# Tuning a minibinder against a DUF2195 family protein

The starting design is an 88-residue helical minibinder, and its target is a DUF2195 family protein from Massilia, or possibly one domain of it.

Target sequence: MMVIRSKLIQSAVLAVLGGGAAVSSAHAGEVTFQNSLRACVTITDVKISTQANLVLASTNIQMRKSIAECRCLSAVANYTSSVDAGGVRDVLQSGSIVLLSGGAKTFVLASDPTSVANKRVQVTLSCAGPL

Starting design: SKKRKIAIENLPFLPGMLEKNGEDPEEFGEFLETNKDAIVAYLLDEDDASFLQAVANSFKSKKKAEKLIKILEKFRKSLQKVLKQEEQ

In silico complex, binder last:
Amino acid sequence: MMVIRSKLIQSAVLAVLGGGAAVSSAHAGEVTFQNSLRACVTITDVKISTQANLVLASTNIQMRKSIAECRCLSAVANYTSSVDAGGVRDVLQSGSIVLLSGGAKTFVLASDPTSVANKRVQVTLSCAGPL
Amino acid sequence: SKKRKIAIENLPFLPGMLEKNGEDPEEFGEFLETNKDAIVAYLLDEDDASFLQAVANSFKSKKKAEKLIKILEKFRKSLQKVLKQEEQ
Repeated sequence: MMVIRSKLIQSAVLAVLGGGAAVSSAHAGEVTFQNSLRACVTITDVKISTQANLVLASTNIQMRKSIAECRCLSAVANYTSSVDAGGVRDVLQSGSIVLLSGGAKTFVLASDPTSVANKRVQVTLSCAGPL
Repeated sequence: SKKRKIAIENLPFLPGMLEKNGEDPEEFGEFLETNKDAIVAYLLDEDDASFLQAVANSFKSKKKAEKLIKILEKFRKSLQKVLKQEEQ
């Protein structure tokens, strides 16, 4: 993880205007996956982006074997995205993905980029319950 | 068809669903293999009659037949969620 601490740059000219300009500084810090299905699937090529206020993790999933062999009751897997907020685990997003075949899978980590700004995001992946 | 391929790929989850609902998957193994096409057609909402007849022919207990049908209805709903997401 690289943390760039920008010094307060006191530009005498337009410092106030620069400080007020479109401060869209929300970006995720480190994102880690807690993959309880790792005997069945591998998550690789993780890329974080922000689109239309959604924070997304684009990934590549490699299927080692069916998640039925990891005791899942369906091909649907659940995930949660959370951050540590003052010692309390704060869940930002929950969703599901289908794990029948590998390939590109996108996780929605947050619906507000400020929720993840400079925070460690933990994504958990597990079997969905029965439907 | 793509939907049929997906349905077939989901059949490995059925033993776990049976066990979760109090049935012994081993008891249903021959039924599942023998009637795979009827089961797949039922799961895809294409033909209920063949599956229901197969159940009636294979299980003398009305209570067991009805329970199996209810479990397969749950499994069908789970498959519909998978199909919906795979169409995106």

The binder meets the target through two helices. On helix 1, Phe13 nestles among the target's helical Ile67 and Ala68 and loop residues Cys72, Leu73, Ser74 and Ala75, while binder Lys20 leans against target Leu73 and Pro130. On helix 4, Lys81 touches target Val76 and Leu131. Binder Val82, Gln85 and Glu86 gather around Val98 on a target strand, with Gln85 hydrogen-bonding to target Ser96.

All structures here are computed, so every effect on binding is a prediction rather than a measurement. Each candidate is built from the best design so far and compared with it. Mutations always refer to the binder.

## Helix 1 and the target loop

Problem: What happens on changing phenylalanine 13 to leucine and lysine 81 to serine?

Solution: The pair is predicted to impair binding and is dropped. No reliable pose emerges. Leucine has less surface than the ring it replaces, and serine probably cannot reach target Val76 and Leu131, so either could be responsible.

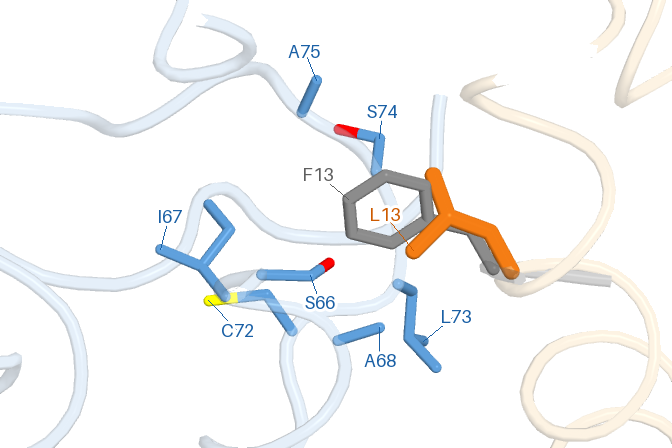
Phenylalanine 13 to leucine, overlaid on the earlier pose near target Ile67, Ala68 and Leu73, with the old side chain gray, the new one orange and target residues blue. Throughout, dashed lines are the polar contacts of just the one model drawn; the text goes by what most predictions agree on, which may be fewer bonds.

Problem: Suppose those two mutations are joined by glutamate 9 to phenylalanine and glutamate 86 to methionine?

Solution: The predicted effect is strongly negative, and the starting design stays. Binder Glu9 only grazes target Leu100, and Glu86 rests on target Val98. Hydrophobic replacements might suit such neighbors, but they bring no rescue here, and the placement remains uncertain.

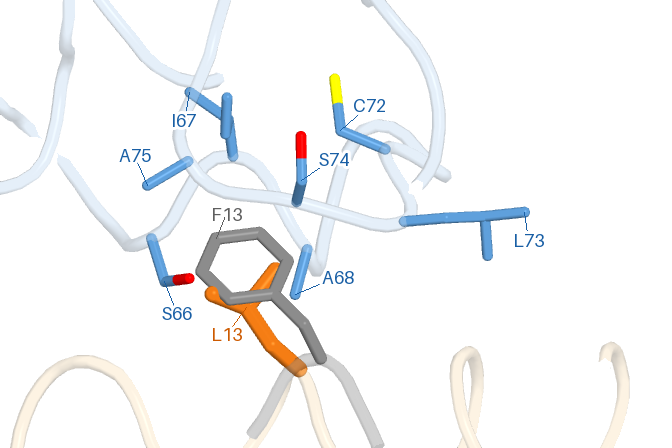
Phenylalanine 13 to leucine, with target Ile67, Ala68 and Cys72 through Ala75.

Problem: How does the design respond to glycine 16 to asparagine, with alanine 38 to lysine on helix 2?

Solution: This candidate ranks much higher, and both mutations are kept. Binder Gly16 scarcely reaches target Leu73, whereas Asn16 hydrogen-bonds to the backbone of target Ala68 and Cys72 and lies against Arg71. A small amide is well suited to exposed backbone groups. Position 38 has no lasting target contact in either form, so Asn16 is the likelier cause, though it is not tested alone.

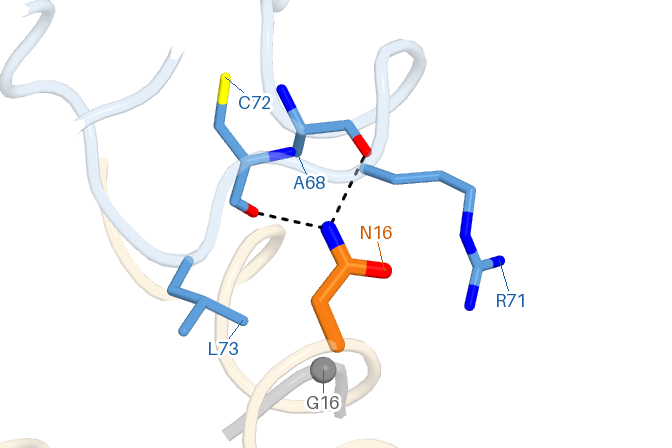
Glycine 16 to asparagine, with target Ala68, Arg71, Cys72 and Leu73.

Problem: What about glutamate 9 to histidine together with asparagine 16 to arginine?

Solution: The combination is predicted to be highly deleterious and is discarded. The model finds no dependable pose. Arginine may be too long to reproduce the asparagine's backbone bonds, and it would bring positive charge beside target Arg71. Histidine 9, near target Leu100, could share the blame.

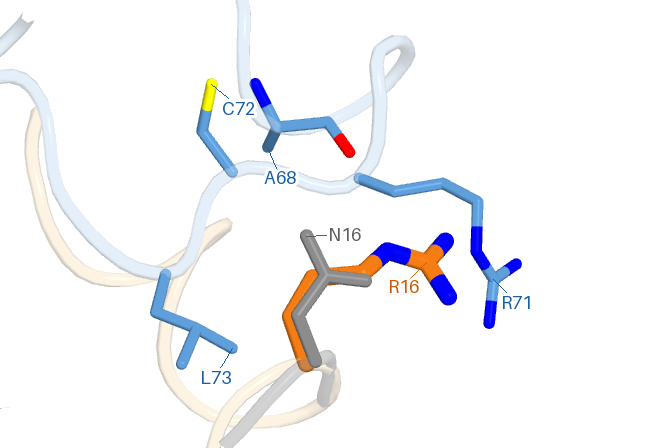
Asparagine 16 to arginine, with target Ala68, Arg71 and Cys72.

Problem: Does changing lysine 20 to glutamine matter?

Solution: It is predicted to be neutral, so lysine stays. Both side chains rest against target Leu73, suggesting that this contact does not depend on a positive charge.

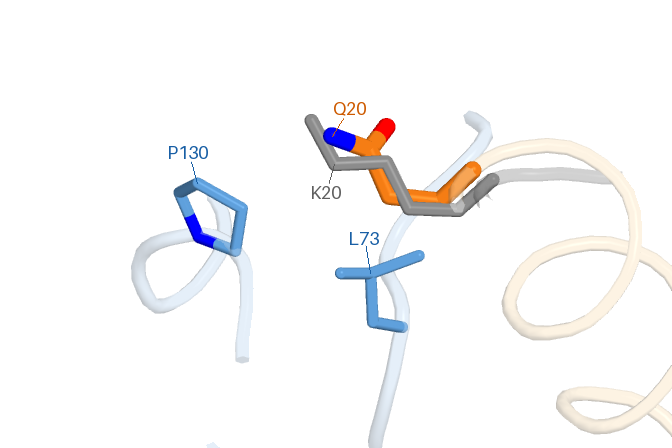
Lysine 20 to glutamine, with target Leu73 and Pro130.

Problem: How does asparagine 16 to aspartate compare?

Solution: It is predicted to impair binding severely, and asparagine remains. Asp16 forms a salt bridge with target Arg71 but loses the bonds to the backbone of Ala68 and Cys72. Although similar in shape, aspartate lacks the amide's ability to donate hydrogen bonds. Those bonds appear to be worth more than the charge pair.

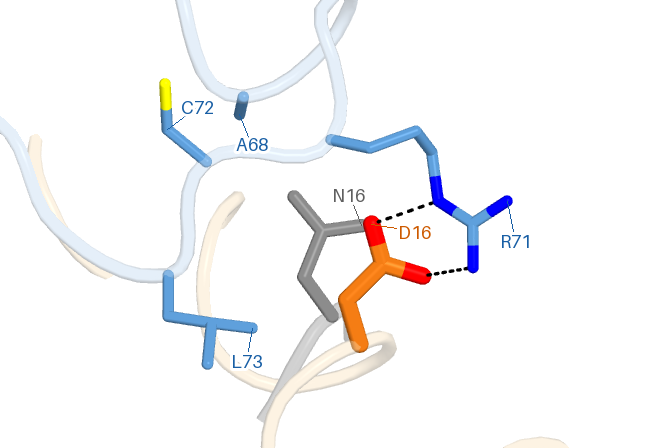
Asparagine 16 to aspartate, with target Ala68, Arg71 and Cys72.

## Helix 4 and the neighboring face of helix 1

Problem: What follows from glutamate 19 to arginine plus glutamate 86 to arginine?

Solution: The candidate ranks lower and is set aside. Binder Glu19 has a salt bridge with target Arg71, whereas Arg19 makes no persistent contact. Arg86 still touches target Val98. Like charges at binder position 19 and target Arg71 could explain the decline, but the two reversals cannot be separated.

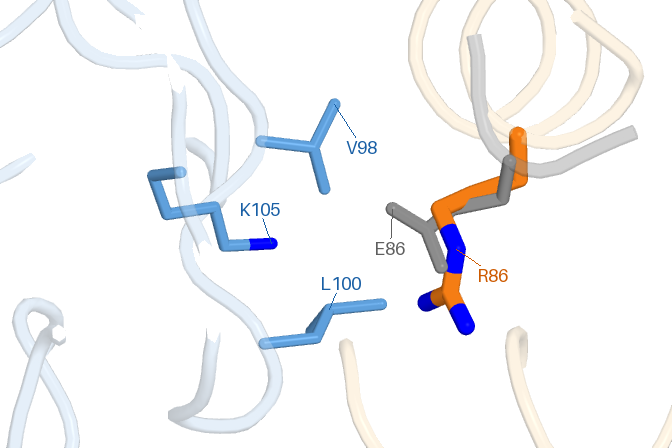
Glutamate 86 to arginine, with target Val98, Leu100 and Lys105.

Problem: What does lysine 81 to tyrosine do?

Solution: It is predicted to improve binding and is carried forward. Both residues contact target Val76, so the partner alone does not explain the gain. A broad, rigid ring plausibly covers this hydrophobic strand residue better than a flexible, charged chain.

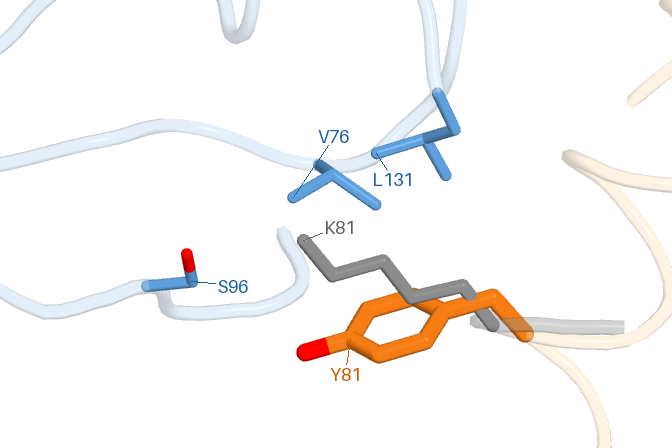
Lysine 81 to tyrosine, with target Val76, Ser96 and Leu131.

Problem: How do methionine 17 to alanine and serine 78 to valine fare together?

Solution: The predicted effect is positive, and both join the best design so far. Ser78 only brushes target Ser74 and Leu131, while Val78 settles against Leu131, a natural hydrophobic pairing. Binder Phe75 also gains contact with Leu131, and binder Val82 with target Val98. Ala17 lightly touches target Leu73 and Leu131, where methionine grazes only Leu73. Either mutation could help the surfaces fit.

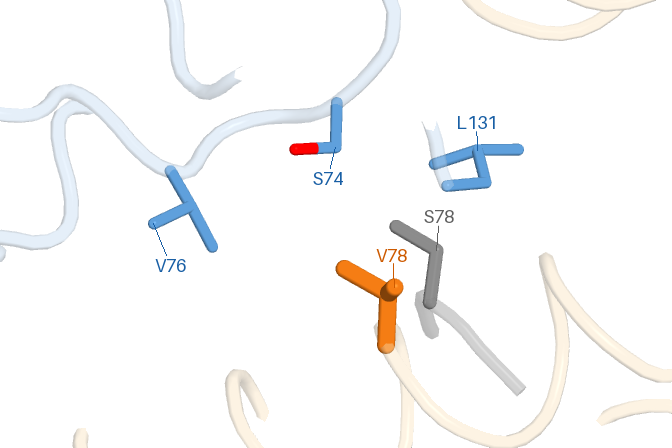
Serine 78 to valine, with target Ser74, Val76 and Leu131.

Problem: Consider lysine 3 to glutamate, lysine 20 to glutamate, asparagine 21 to glutamine and leucine 79 to phenylalanine. What is their joint effect?

Solution: The set is predicted to be beneficial, and all four are retained. Positions 3, 21 and 79 have no stable target contact before or after, and Glu20 meets target Leu73 as lysine does. Elsewhere, binder Val82 gains target Ala75, and binder Glu86 reaches target Leu100 and hydrogen-bonds to Ser101, while binder Ile6 leaves Leu100. The binder may sit a little differently, but no single mutation can take the credit.

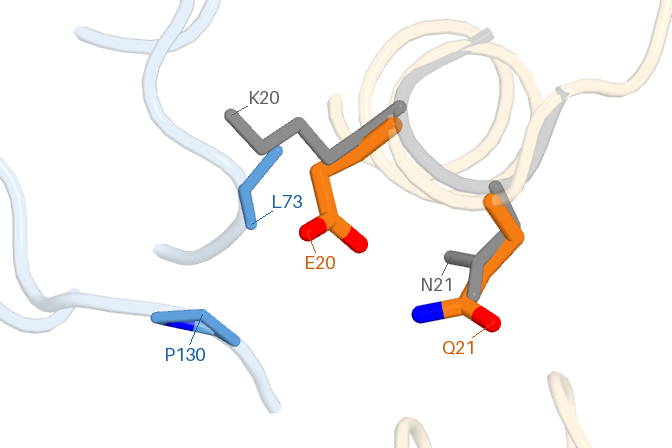
Lysine 20 to glutamate and asparagine 21 to glutamine, with target Leu73 and Pro130.

Problem: What comes of phenylalanine 75 to leucine with valine 82 to tyrosine?

Solution: This candidate ranks far lower and is not kept. Leu75 retains target Leu131 and adds Ser74. Tyr82 keeps target Val98, trades Ala75 for Leu100 and hydrogen-bonds to Ser101. Binder Ile6, Lys74 and Val78 also pick up contacts, with target Leu100, the Leu131 backbone and Val76 respectively.

However, binder Val78 loses target Leu131, binder Tyr81 loses target Val76, and binder Gln85 loses target Val98. The bulkier Tyr82 may shift helix 4 out of its seat, though losing the ring at 75 could also matter.

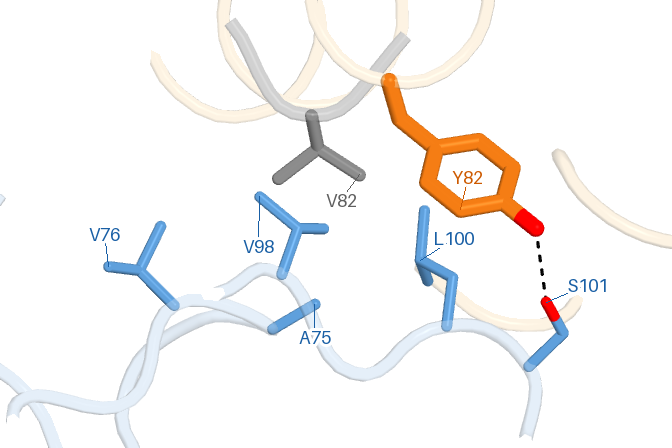
Valine 82 to tyrosine, with target Ala75, Val98, Leu100 and Ser101.

## Along helix 1 and beside target Leu131

Problem: What is the effect of glutamate 9 to lysine with isoleucine 39 to threonine?

Solution: Predicted binding is essentially unchanged, and neither is adopted. Lys9 lies more fully against target Leu100 than glutamate does, while position 39, on helix 2, has no regular target contact either way. An added contact need not bring a gain.

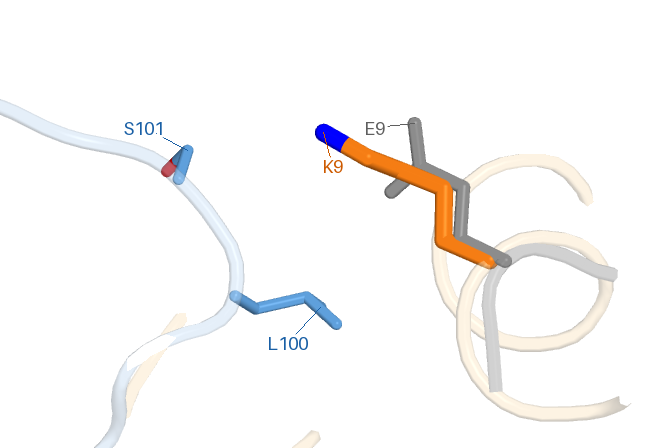
Glutamate 9 to lysine, with target Leu100 and Ser101.

Problem: How does phenylalanine 13 to glutamine perform?

Solution: It is predicted to be strongly deleterious, so phenylalanine stays. The complex no longer has a trustworthy pose. This lone mutation shows the importance of position 13: a flexible polar chain probably cannot replace the ring's fit among target Ile67, Ala68 and Cys72 through Ala75.

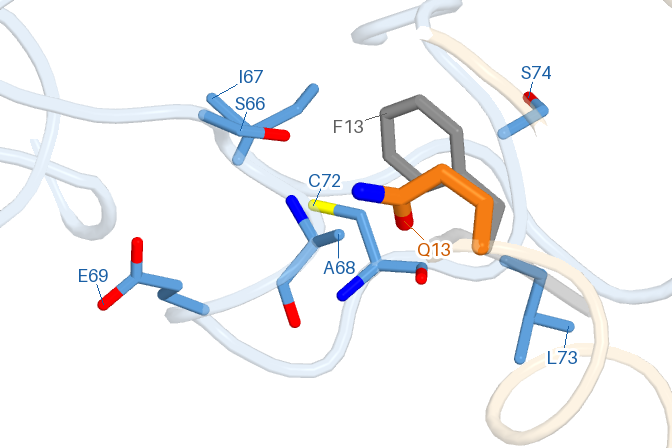
Phenylalanine 13 to glutamine, overlaid on the earlier pose with target Ile67, Ala68, Cys72 and Leu73.

Problem: Where do glutamate 19 to glutamine and glutamate 20 to alanine leave the design?

Solution: It ranks about the same, and both glutamates remain. Gln19 gives up the salt bridge and only skims target Arg71, while even the small Ala20 reaches target Leu73. The bridge thus looks dispensable, which suggests that the earlier decline with two arginines involves more than its loss.

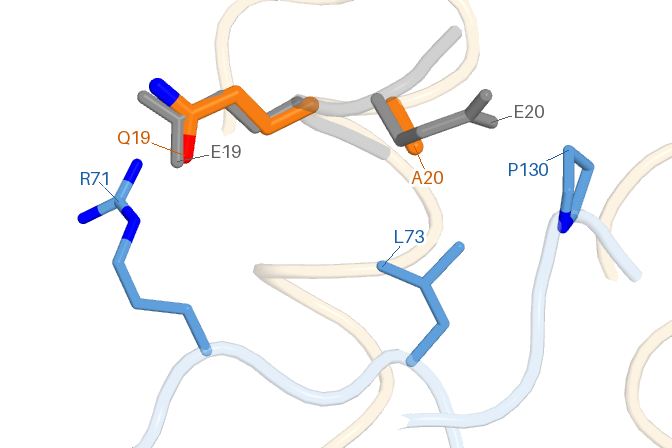
Glutamate 20 to alanine and glutamate 19 to glutamine, with target Arg71, Leu73 and Pro130.

Problem: What results from asparagine 10 to lysine, phenylalanine 13 to aspartate, asparagine 16 to glutamate and alanine 17 to valine?

Solution: The predicted effect is sharply negative, and the set is dropped. No convincing pose is found. Binder Asn10 only lightly touches target Ala75 and Leu100, as Ala17 does target Leu73 and Leu131. The likelier culprits are the acids replacing the Phe13 ring and the Asn16 amide, given the single mutations at those positions.

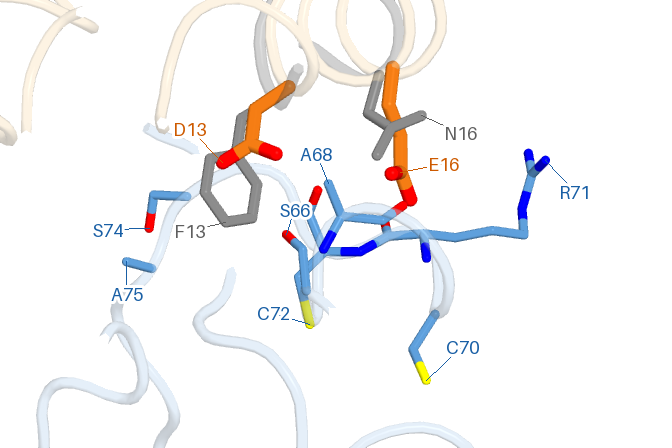
Phenylalanine 13 to aspartate and asparagine 16 to glutamate, overlaid on the earlier pose with target Ala68, Arg71 and Cys72.

Problem: What does valine 78 to tyrosine bring?

Solution: It is predicted to impair binding greatly, and valine is retained. Tyr78 keeps target Leu131, adds Ser74 and Pro130, and hydrogen-bonds to the Gly129 backbone. Meanwhile, binder Phe75 loses target Leu131, binder Asn16 loses target Leu73, and binder Glu86 loses its bond to target Ser101. The large ring seems to gain locally while disturbing both helices.

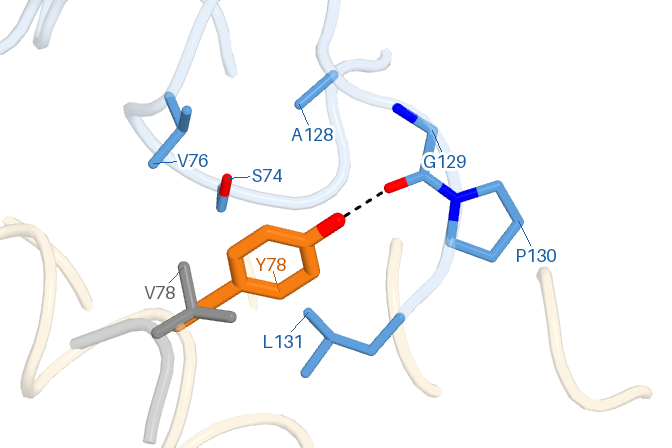
Valine 78 to tyrosine, with target Ser74, Gly129, Pro130 and Leu131.

## What this target wants

The best design overall ranks far higher than the start and has a confidently predicted interface. Its new residues are Glu3, Asn16, Ala17, Glu20, Gln21, Lys38, Val78, Phe79 and Tyr81.

Final design: SKERKIAIENLPFLPNALEEQGEDPEEFGEFLETNKDKIVAYLLDEDDASFLQAVANSFKSKKKAEKLIKILEKFRKVFQYVLKQEEQ

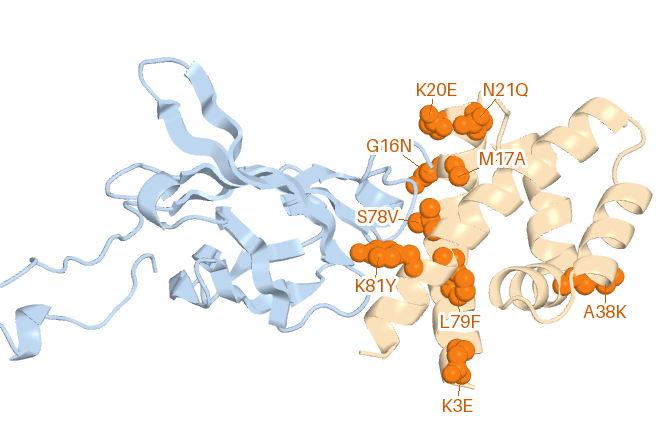
The final complex, with the target pale blue, the binder pale orange and side chains that differ from the start as orange spheres.

On helix 1, the predictions favor phenylalanine at 13, filling the site between the target's short helix and loop, and asparagine at 16, bonding to the backbone of target Ala68 and Cys72. Binder positions 19 and 20, beside target Arg71 and Leu73, are more forgiving.

On helix 4, they favor hydrophobic side chains of matching size: Phe75 and a compact Val78 against target Leu131, an aromatic Tyr81 over target Val76 and Val98, and Val82 against target Ala75 and Val98. Binder Gln85 and Glu86 complete the cover of Val98, with Glu86 also bonding to target Ser101.

The predictions argue against polar replacements at binder position 13, charged residues at 16 and a bulky ring at 78. With less certainty, they also disfavor a ring at 82 and arginines at both 19 and 86. Above all, they favor preserving the fit of both helices over adding a contact that disturbs it.